The target is a rhamnosyltransferase from Oxalobacteraceae, or possibly one domain of it. The site is a mostly helical surface with an adjoining loop, mixing charged and nonpolar side chains.

Target sequence: MKFLKTQEAQIWAPSDKVICTELCRIGSVDMDLWRADVLYSKQNFSERTLRGYHFWGVPYVRLMQKYPIFAKIAQIPVTWFIEDIAYQMRVRPTGNWKGWVLREIFFKPLCSVIGLLAKENSWKTLWDGRSTLN

The binder is a 113-residue nanobody that starts as: EVQLVESGGGVVQPGGSLRLSCVASRIPDPHYIMAWYRQTPGNQRDWLATIFISGSTYYADSVKGRFTVSRDNAKNTVYLQMNSLRPEDTALYYCRDLEYQYWGQGTLVTVSS

Backbone model:
């Protein structure tokens, strides 16, 4: 484990968990919880599910960047989502049942179905010129 | 590939203390989220504590107040300070970088008279 001064200044980075990553960038989501969410996604969500997520999530992030109200709206369900993920990743002693429902009942099934139909994502351009936070 | 080596286990009397160490080596990537677990024969591994690269810590209720996790990033080392040890703390103790799906061999702690 290494502590790098430049890594602390660049601890935030673009990721394919696009809504949570934007909320973290603007200070609306805790960075520890965001990092756990990103790791959980890497380990637990299929490419098809993530592709389905990007179909609607990438446009949503563009709205959040233009109109702050969309970030406020998203913060509520994202907070439930990442609190339960933090429990699953063993960084909280308790979960969040609303987050569990959002993930297992809505997010995963819907995004997986959309992913059967959606083209490959364009998330990598969401933060061009803004990926460095110093 | 990250390789983690646990050490510091041994035999200790009830009420005693031990400090476990976990050294990461070979790959100089950041270890953003590190955790400690323990396992008794025939049981699943139990989560004990988590520490983030930021220094934030989280504990299972069973060890809160008795165990303290810390890290020294310059040495690529995570520690578990175990105080007020009880016979039921006897187990094989593991550390893990949560980014990697990899378990080491663990270090044995025995608490007995």
């Amino acid at each position: 484990m290494k502590f790098l001064k430049t890594q602390e200044a660049q601890i935030w980075a673009p990721s394919d968990k696009v809504i949570c990553t934007e909320l973290c960038r603007i200070g609306s989501v805790d960075m520890d919880l965001w990092r756990a969410d990103v790791l959980y996604s890497k380990q637990n969500f299929s490419e098809r599910t993530l592709r389905g997520y990007h179909f609607w999530g990438v446009p949503y992030v563009r709205l959040m960047q233009k109109y702050p109200i969309f970030a406020k709206i998203a913060q509520i369900p994202v907070t439930w989502f990442i609190e339960d993920i933090a429990y699953q990743m063993r960084v909280r002693p308790t979960g969040n049942w609303k987050g569990w429902v959002l993930r297992e009942i809505f997010f995963k099934p819907l995004c997986s179905v959309i992913g059967l139909l959606a083209k490959e994502n364009s998330w990598k351009t969401l933060w061009d010129g803004r990926s460095t936070l110093n | 590939e990250v390789q983690l080596v646990e050490s510091g286990g041994g035999v200790v009397q009830p009420g005693g203390s031990l400090r476990l160490s976990c050294v990461a080596s070979r790959i100089p990537d950041p270890h953003y989220i590190m955790a400690w677990y323990r396992q008794t024969p025939g049981n699943q591994r139990d989560w004990l504590a988590t520490i983030f690269i930021s220094g934030s810590t989280y504990y299972a209720d069973s060890v809160k107040g008795r165990f303290t996790v810390s890290r020294d990033n310059a040495k690529n080392t995570v520690y578990l300070q175990m105080n007020s040890l009880r016979p039921e703390d006897t187990a094989l103790y593991y550390c893990r970088d949560l980014e990697y799906q990899y378990w080491g061999q663990g270090t044995l702690v025995t608490v007995s008279s």

All structures and changes in binding here are computed, with no experimental check. Numbering runs sequentially along each chain and follows no antibody scheme. Each variant is built on, and compared with, the best design so far, the template.

Initially, the binder's CDR1 rests Tyr32 and Ile33 against target Arg35. In CDR2, Ser54 and Ser56 hydrogen-bond to target Asp32, while Thr50, Phe52 and Tyr58 gather around target Val91. Thr50 and framework Trp47 bond to the backbone of target Arg90. In CDR3, the Leu98 backbone bonds to target Gln43, and Glu99 pairs with target Lys42.

Here's the deal with the Pro28Ile, Thr50Ser and Leu98Thr variant: it is predicted to bind worse. Position 28 makes no lasting contact either way, and Ser50 keeps threonine's contacts. Thr98, however, loses the backbone bond to target Gln43 as the pose shifts, making it the likeliest cause.

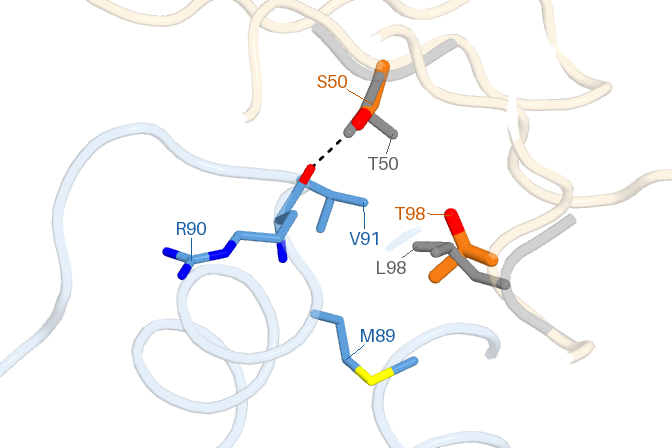
Thr50Ser and Leu98Thr, with old side chains gray, new ones orange, and target Met89, Arg90 and Val91 blue. In every panel, a dashed line is a polar contact in that particular model; some don't hold up in repeat predictions, and the text doesn't count them.

Where Ile53Phe, Ser54Thr and Ser56Asn are made, predicted affinity climbs. Ile53 only grazes target Ile11, whereas Phe53 lies against target Met31 and Arg35, whose long side chains suit an aromatic face. Thr54 and Asn56 keep the hydrogen bonds to target Asp32 and add packing there, and Thr54 also reaches target Gln7 and Gln10. The pose shifts, bringing binder Asp29 and His31 onto target Arg35 in place of binder Tyr32. The replacements share the credit, and all enter the template.

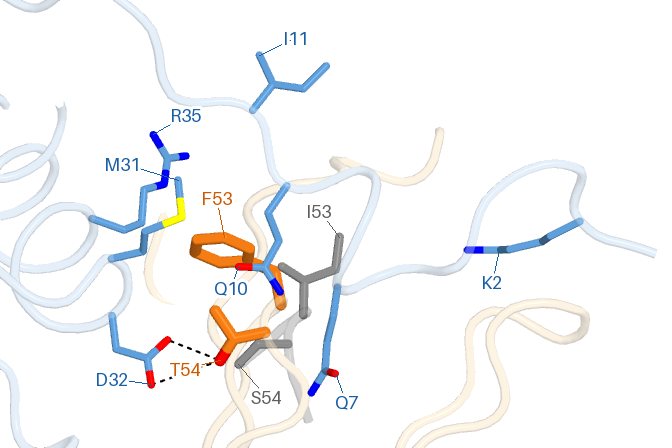
Ile53Phe and Ser54Thr with target residues including Gln7, Met31, Asp32 and Arg35.

A note on Leu98Trp, Glu99Asp and Gln101Asp: together they weaken predicted affinity. Trp98 keeps leucine's contacts with target Gln43 and Met89 but loses Val91. Asp99 still pairs with target Arg35, but neither it nor Asp101 retains its predecessor's hydrogen bond to target Gln43. Binder Asp29 and His31 also lose their polar contacts, so the cost may be spread across both loops.

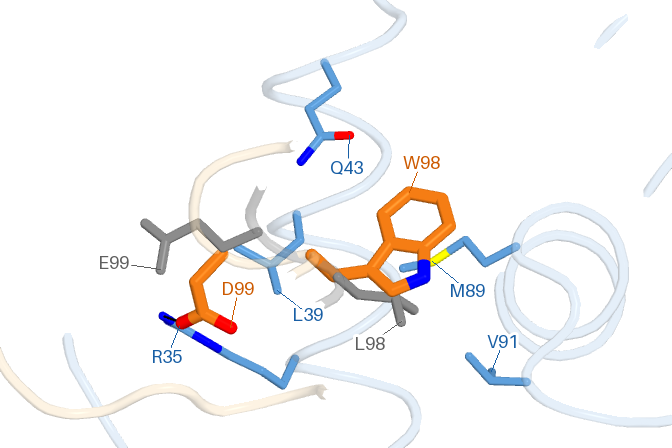
Leu98Trp and Glu99Asp with target Arg35, Leu39, Gln43, Met89 and Val91.

Carrying Tyr32Ser, Leu98Trp and Glu99Asp, the binder forms a modelled interaction that roughly matches the template's. Position 32 stays clear of the target, and Trp98 reproduces leucine's contacts. The shorter Asp99 holds target Arg35 but leaves Leu39 and Gln43. Binder Gln101 loses its hydrogen bond, while Phe52 gains target Arg92. Gains and losses may cancel, and the template stands.

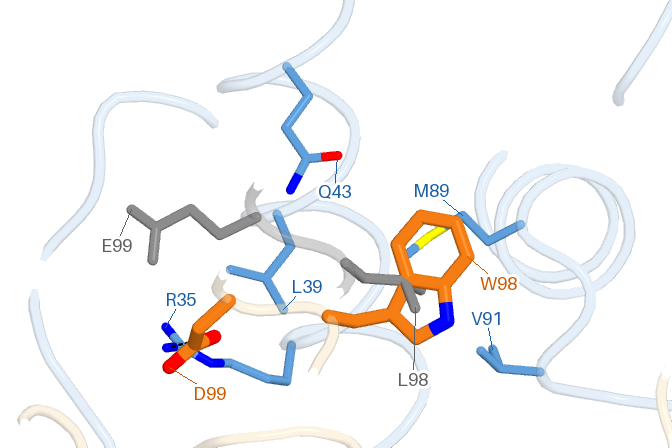
Leu98Trp and Glu99Asp in this variant, with target Arg35, Leu39, Gln43, Met89 and Val91.

In the predictions, Asp29Pro, Phe52Tyr and Tyr58Glu appear to compromise binding severely. Proline removes the salt bridge to target Arg35, and the binder sits differently. Tyr52 moves from target Asp32 and Val91 to Val38 and Lys42, while Glu58 pairs with that lysine but lies near the like-charged target Asp16. Tyr58 donates a hydrogen bond to target Asp32, so an acid there plausibly disfavors the old pose.

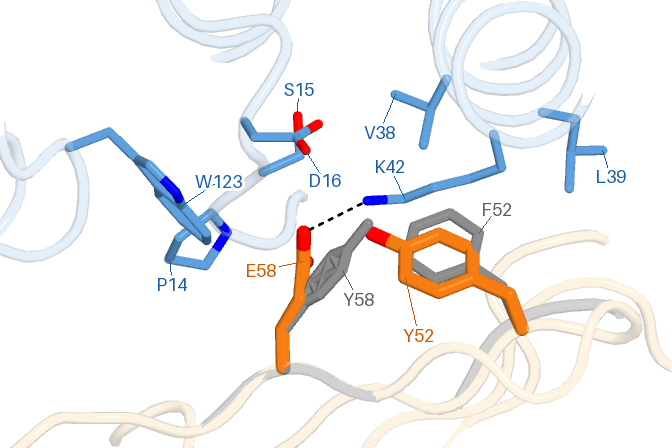
Tyr58Glu and Phe52Tyr, with the old binder laid onto the new pose, near target Asp16, Val38, Lys42 and Trp123.

With the Thr50Ile, Phe53Trp and Tyr58Leu variant, the story is far worse predicted binding. No reliable pose emerges, so I can only reason from the template. There, the Thr50 and Tyr58 hydroxyls can bond to the target's Val91 backbone and Asp32, respectively, which aliphatic side chains cannot do.

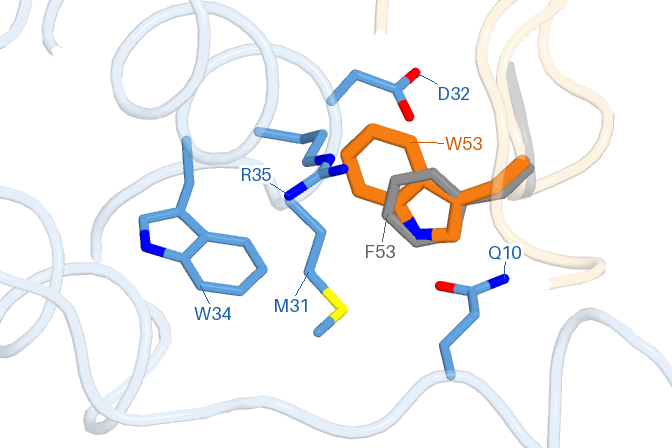
Phe53Trp laid onto the template's pose, with target Met31, Asp32, Trp34 and Arg35.

Where Phe53His, Thr54Leu and Gln101Asn are made, computed affinity falls steeply. The binder cannot be placed with confidence. Leucine lacks the hydroxyl for target Asp32, histidine offers target Met31 a more polar ring, and asparagine may fall short of target Gln43. Any of these could matter.

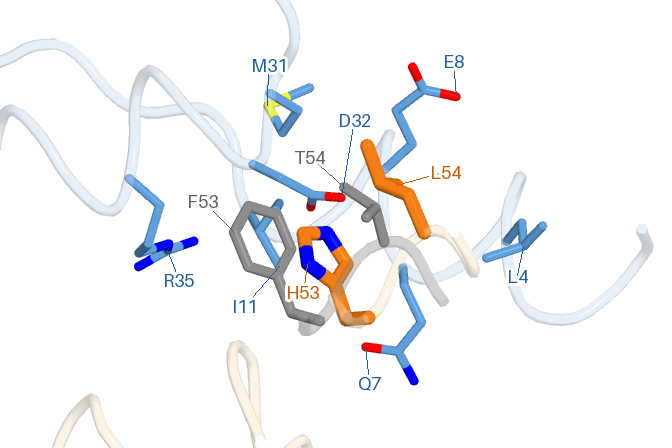
Thr54Leu and Phe53His with target residues including Gln7, Met31, Asp32 and Arg35.

As for Ile33Val, Tyr58Gln and Gln101Asn, they greatly weaken predicted affinity. The pose is uncertain, but in the template Ile33 fits among target Arg35, Leu39 and Val91, where valine might leave a gap. Gln58 can still hydrogen-bond, yet has no ring to lay against target Arg92, and Asn101 again shortens the reach toward target Gln43.

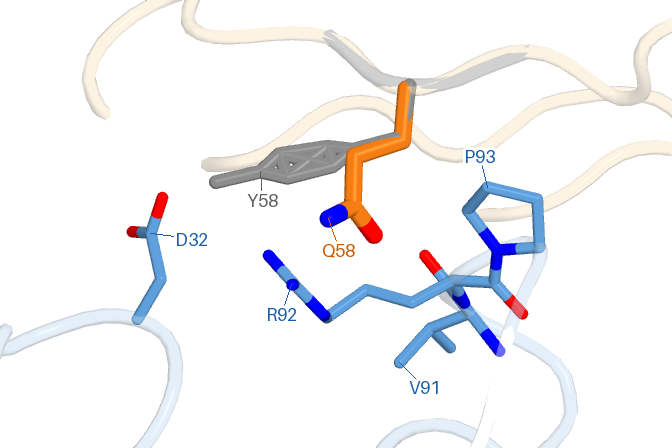
Tyr58Gln laid onto the template's pose, with target Asp32, Val91, Arg92 and Pro93.

Carrying Ile33Val, Gly55Ser and Tyr58Phe, the binder is expected to interact far more weakly than the template. These modest replacements leave no dependable pose. Phe58 keeps the ring but drops the hydroxyl that serves target Asp32. That loss could be responsible, as could looser packing at Val33 or lost backbone freedom at position 55, where glycine makes no lasting contact.

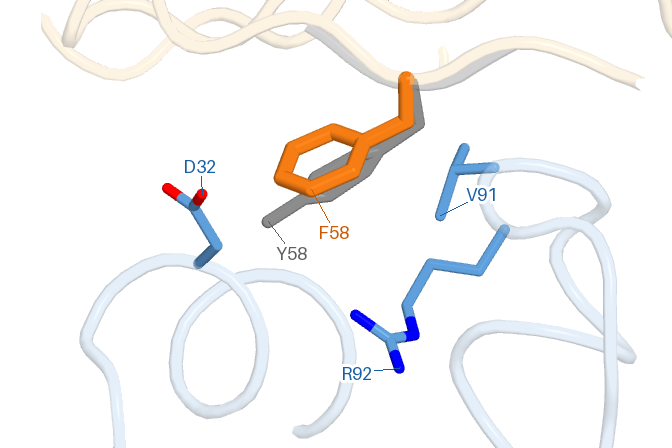
Tyr58Phe laid onto the template's pose, with target Asp32, Val91 and Arg92.

By the calculations, Gly55Phe, Tyr59Leu and Gln101Gly appear to damage binding badly. Phe55 finds no stable partner, Leu59 loses a glancing touch on target Pro93, and Gly101 gives up both bonding and packing with target Gln43. Binder His31 and Ile33 also loosen their hold on target Arg35. Removing one glycine and adding another may alter how the loops sit.

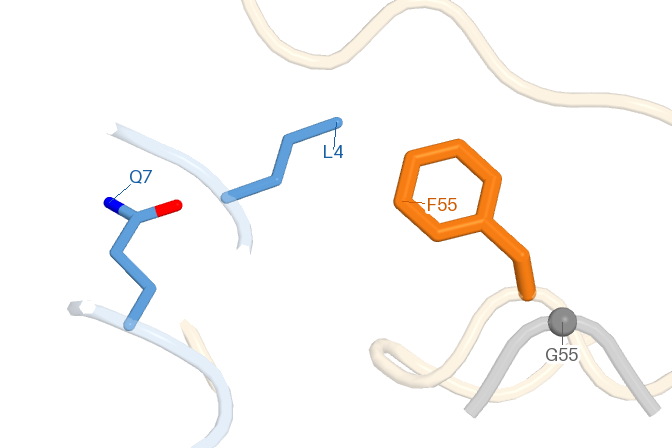
Gly55Phe with target Leu4 and Gln7.

Here's how the Ile33Asn, Phe53Leu and Gln101Tyr variant fares: it is predicted to bind far worse. Without a trustworthy pose, I suspect that polar Asn33 poorly suits target Leu39 and Val91. The variant also removes the ring beside target Met31 and puts a bulky one where glutamine bonds to target Gln43.

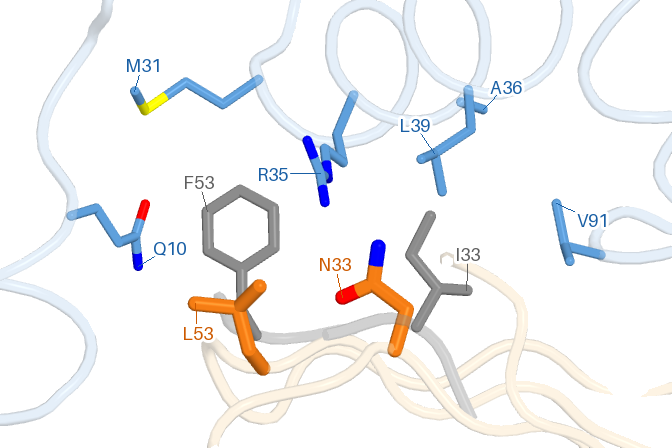
Ile33Asn and Phe53Leu laid onto the template's pose, with target Met31, Arg35, Leu39 and Val91.

Where His31Leu, Phe53Ile and Thr54Ser are made, modelled affinity drops. Leu31 loses histidine's bonds to target Ile11 and Arg35. Positions 53 and 54 revert to their starting residues: Ile53 meets target Ala9 instead of Met31 and Arg35, and Ser54 only brushes target Gln10 and Asp32. In the shifted pose, binder Asp29, Ile33 and Glu99 also release target Arg35, although binder Tyr32 returns to it. This suggests that Phe53 and Thr54 help seat the whole binder.

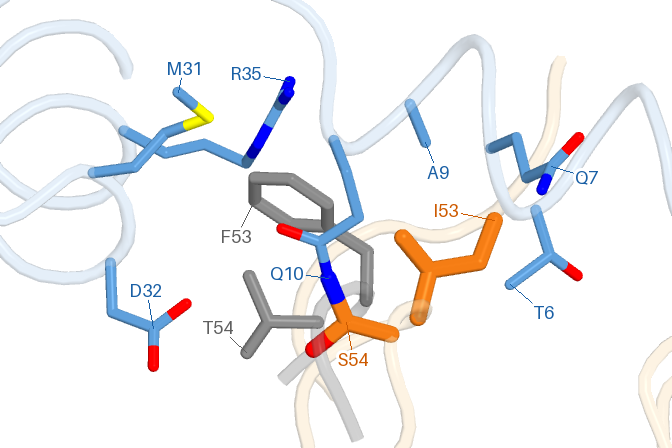
Thr54Ser and Phe53Ile with target residues including Ala9, Gln10, Met31, Asp32 and Arg35.

A note on Asp29Tyr, Ile33Gln and Phe53Leu: they sharply reduce predicted affinity. No convincing pose is found. In the template, all the replaced residues contact target Arg35, through charge or packing, so changing them together may strip away too much support.

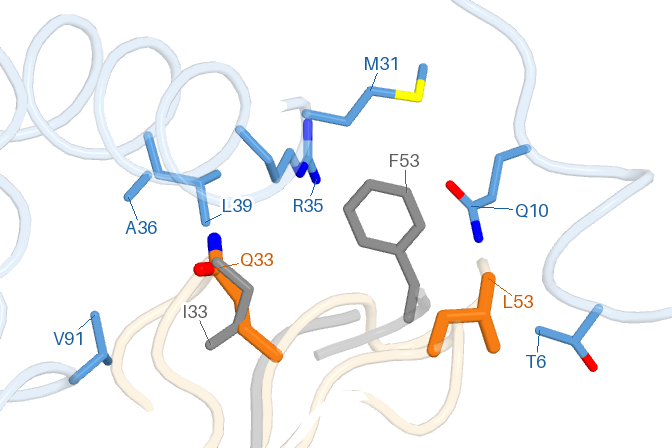
Ile33Gln and Phe53Leu laid onto the template's pose, with target Met31, Arg35, Leu39 and Val91.

Carrying Phe52Asn, Asn56His and Leu98Val, the binder forms a far weaker computed interaction than the template. Its placement is unresolved. Phe52 and Leu98 both cover target Val91 in the template, so smaller residues probably leave it less buried, and His56 may not reproduce asparagine's bond to target Asp32.

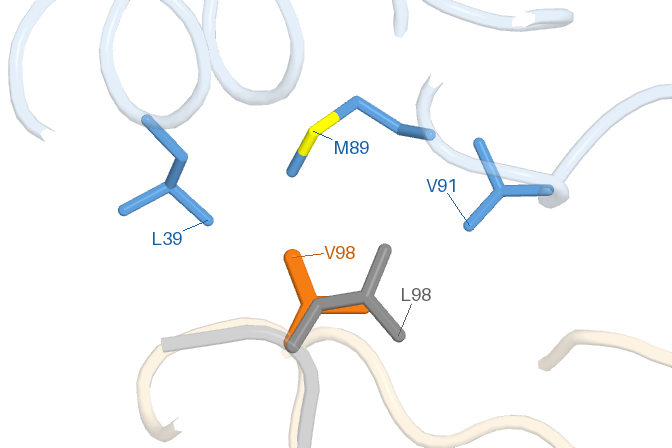
Leu98Val laid onto the template's pose, with target Leu39, Met89 and Val91.

In the predictions, His31Pro, Tyr32Ser and Leu98Trp appear to boost binding, and all are carried forward. Trp98 keeps the backbone bond to target Gln43 and offers a broader surface to target Met89 and Val91, while binder Phe52 gains target Arg92. Yet Pro31 gives up histidine's hydrogen bonds and only skims target Arg35, and Ser32 hardly reaches target Leu39. The binder also loses Asp29's salt bridge, Gln101's hydrogen bond and Glu99's packing, so the contacts do not readily explain the gain. Tyr32Ser and Leu98Trp were about neutral alongside Glu99Asp, so adding Pro31, keeping Glu99, or both may make the difference.

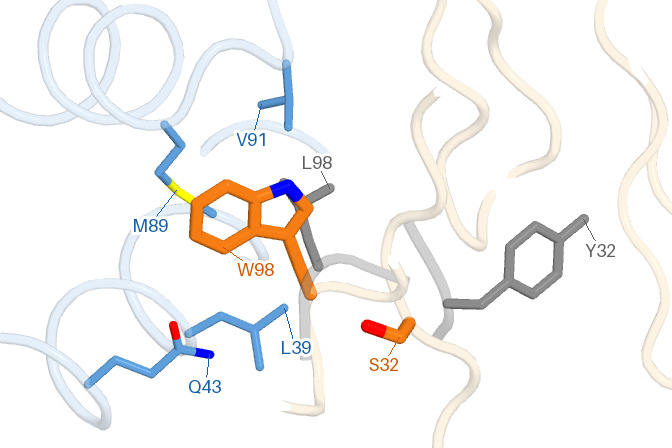
Leu98Trp and Tyr32Ser with target Leu39, Gln43, Met89 and Val91.

The best design overall combines His31Pro, Tyr32Ser, Ile53Phe, Ser54Thr, Ser56Asn and Leu98Trp. It is predicted to bind far better than the start, with moderate confidence in its modelled interface.

Final sequence: EVQLVESGGGVVQPGGSLRLSCVASRIPDPPSIMAWYRQTPGNQRDWLATIFFTGNTYYADSVKGRFTVSRDNAKNTVYLQMNSLRPEDTALYYCRDWEYQYWGQGTLVTVSS

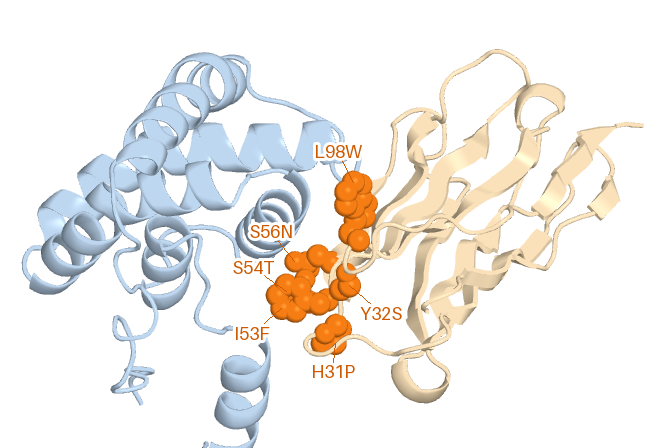
The whole final complex, with the target pale blue, the binder pale orange, and side chains that differ from the start as orange spheres.

The predictions favor a binder that surrounds target Asp32 with neutral hydrogen-bond donors, here Thr54, Asn56 and Tyr58. Around target Arg35, they favor an aromatic Phe53, a nonpolar Ile33 and an acidic Glu99, which also reaches target Lys42. The target's stretch from Met89 to Pro93 suits broad hydrophobic cover from binder Trp47, Phe52, Tyr58 and Trp98, with its backbone bonded by binder Tyr37, Trp47 and Thr50. Target Gln43 is met by the binder's Trp98 backbone and Gln101.

Because replacements always come in groups, the cautions for single positions are inferences. Every variant that alters binder Ile33, Phe52, Gly55 or Tyr58 is predicted to bind far worse, and every one that replaces Phe53, Thr54 or Gln101 also loses ground. The predictions leave room at binder positions 31, 32 and 98, but disfavor shrinking the hydrophobic contacts, making them polar, or removing the donors around target Asp32.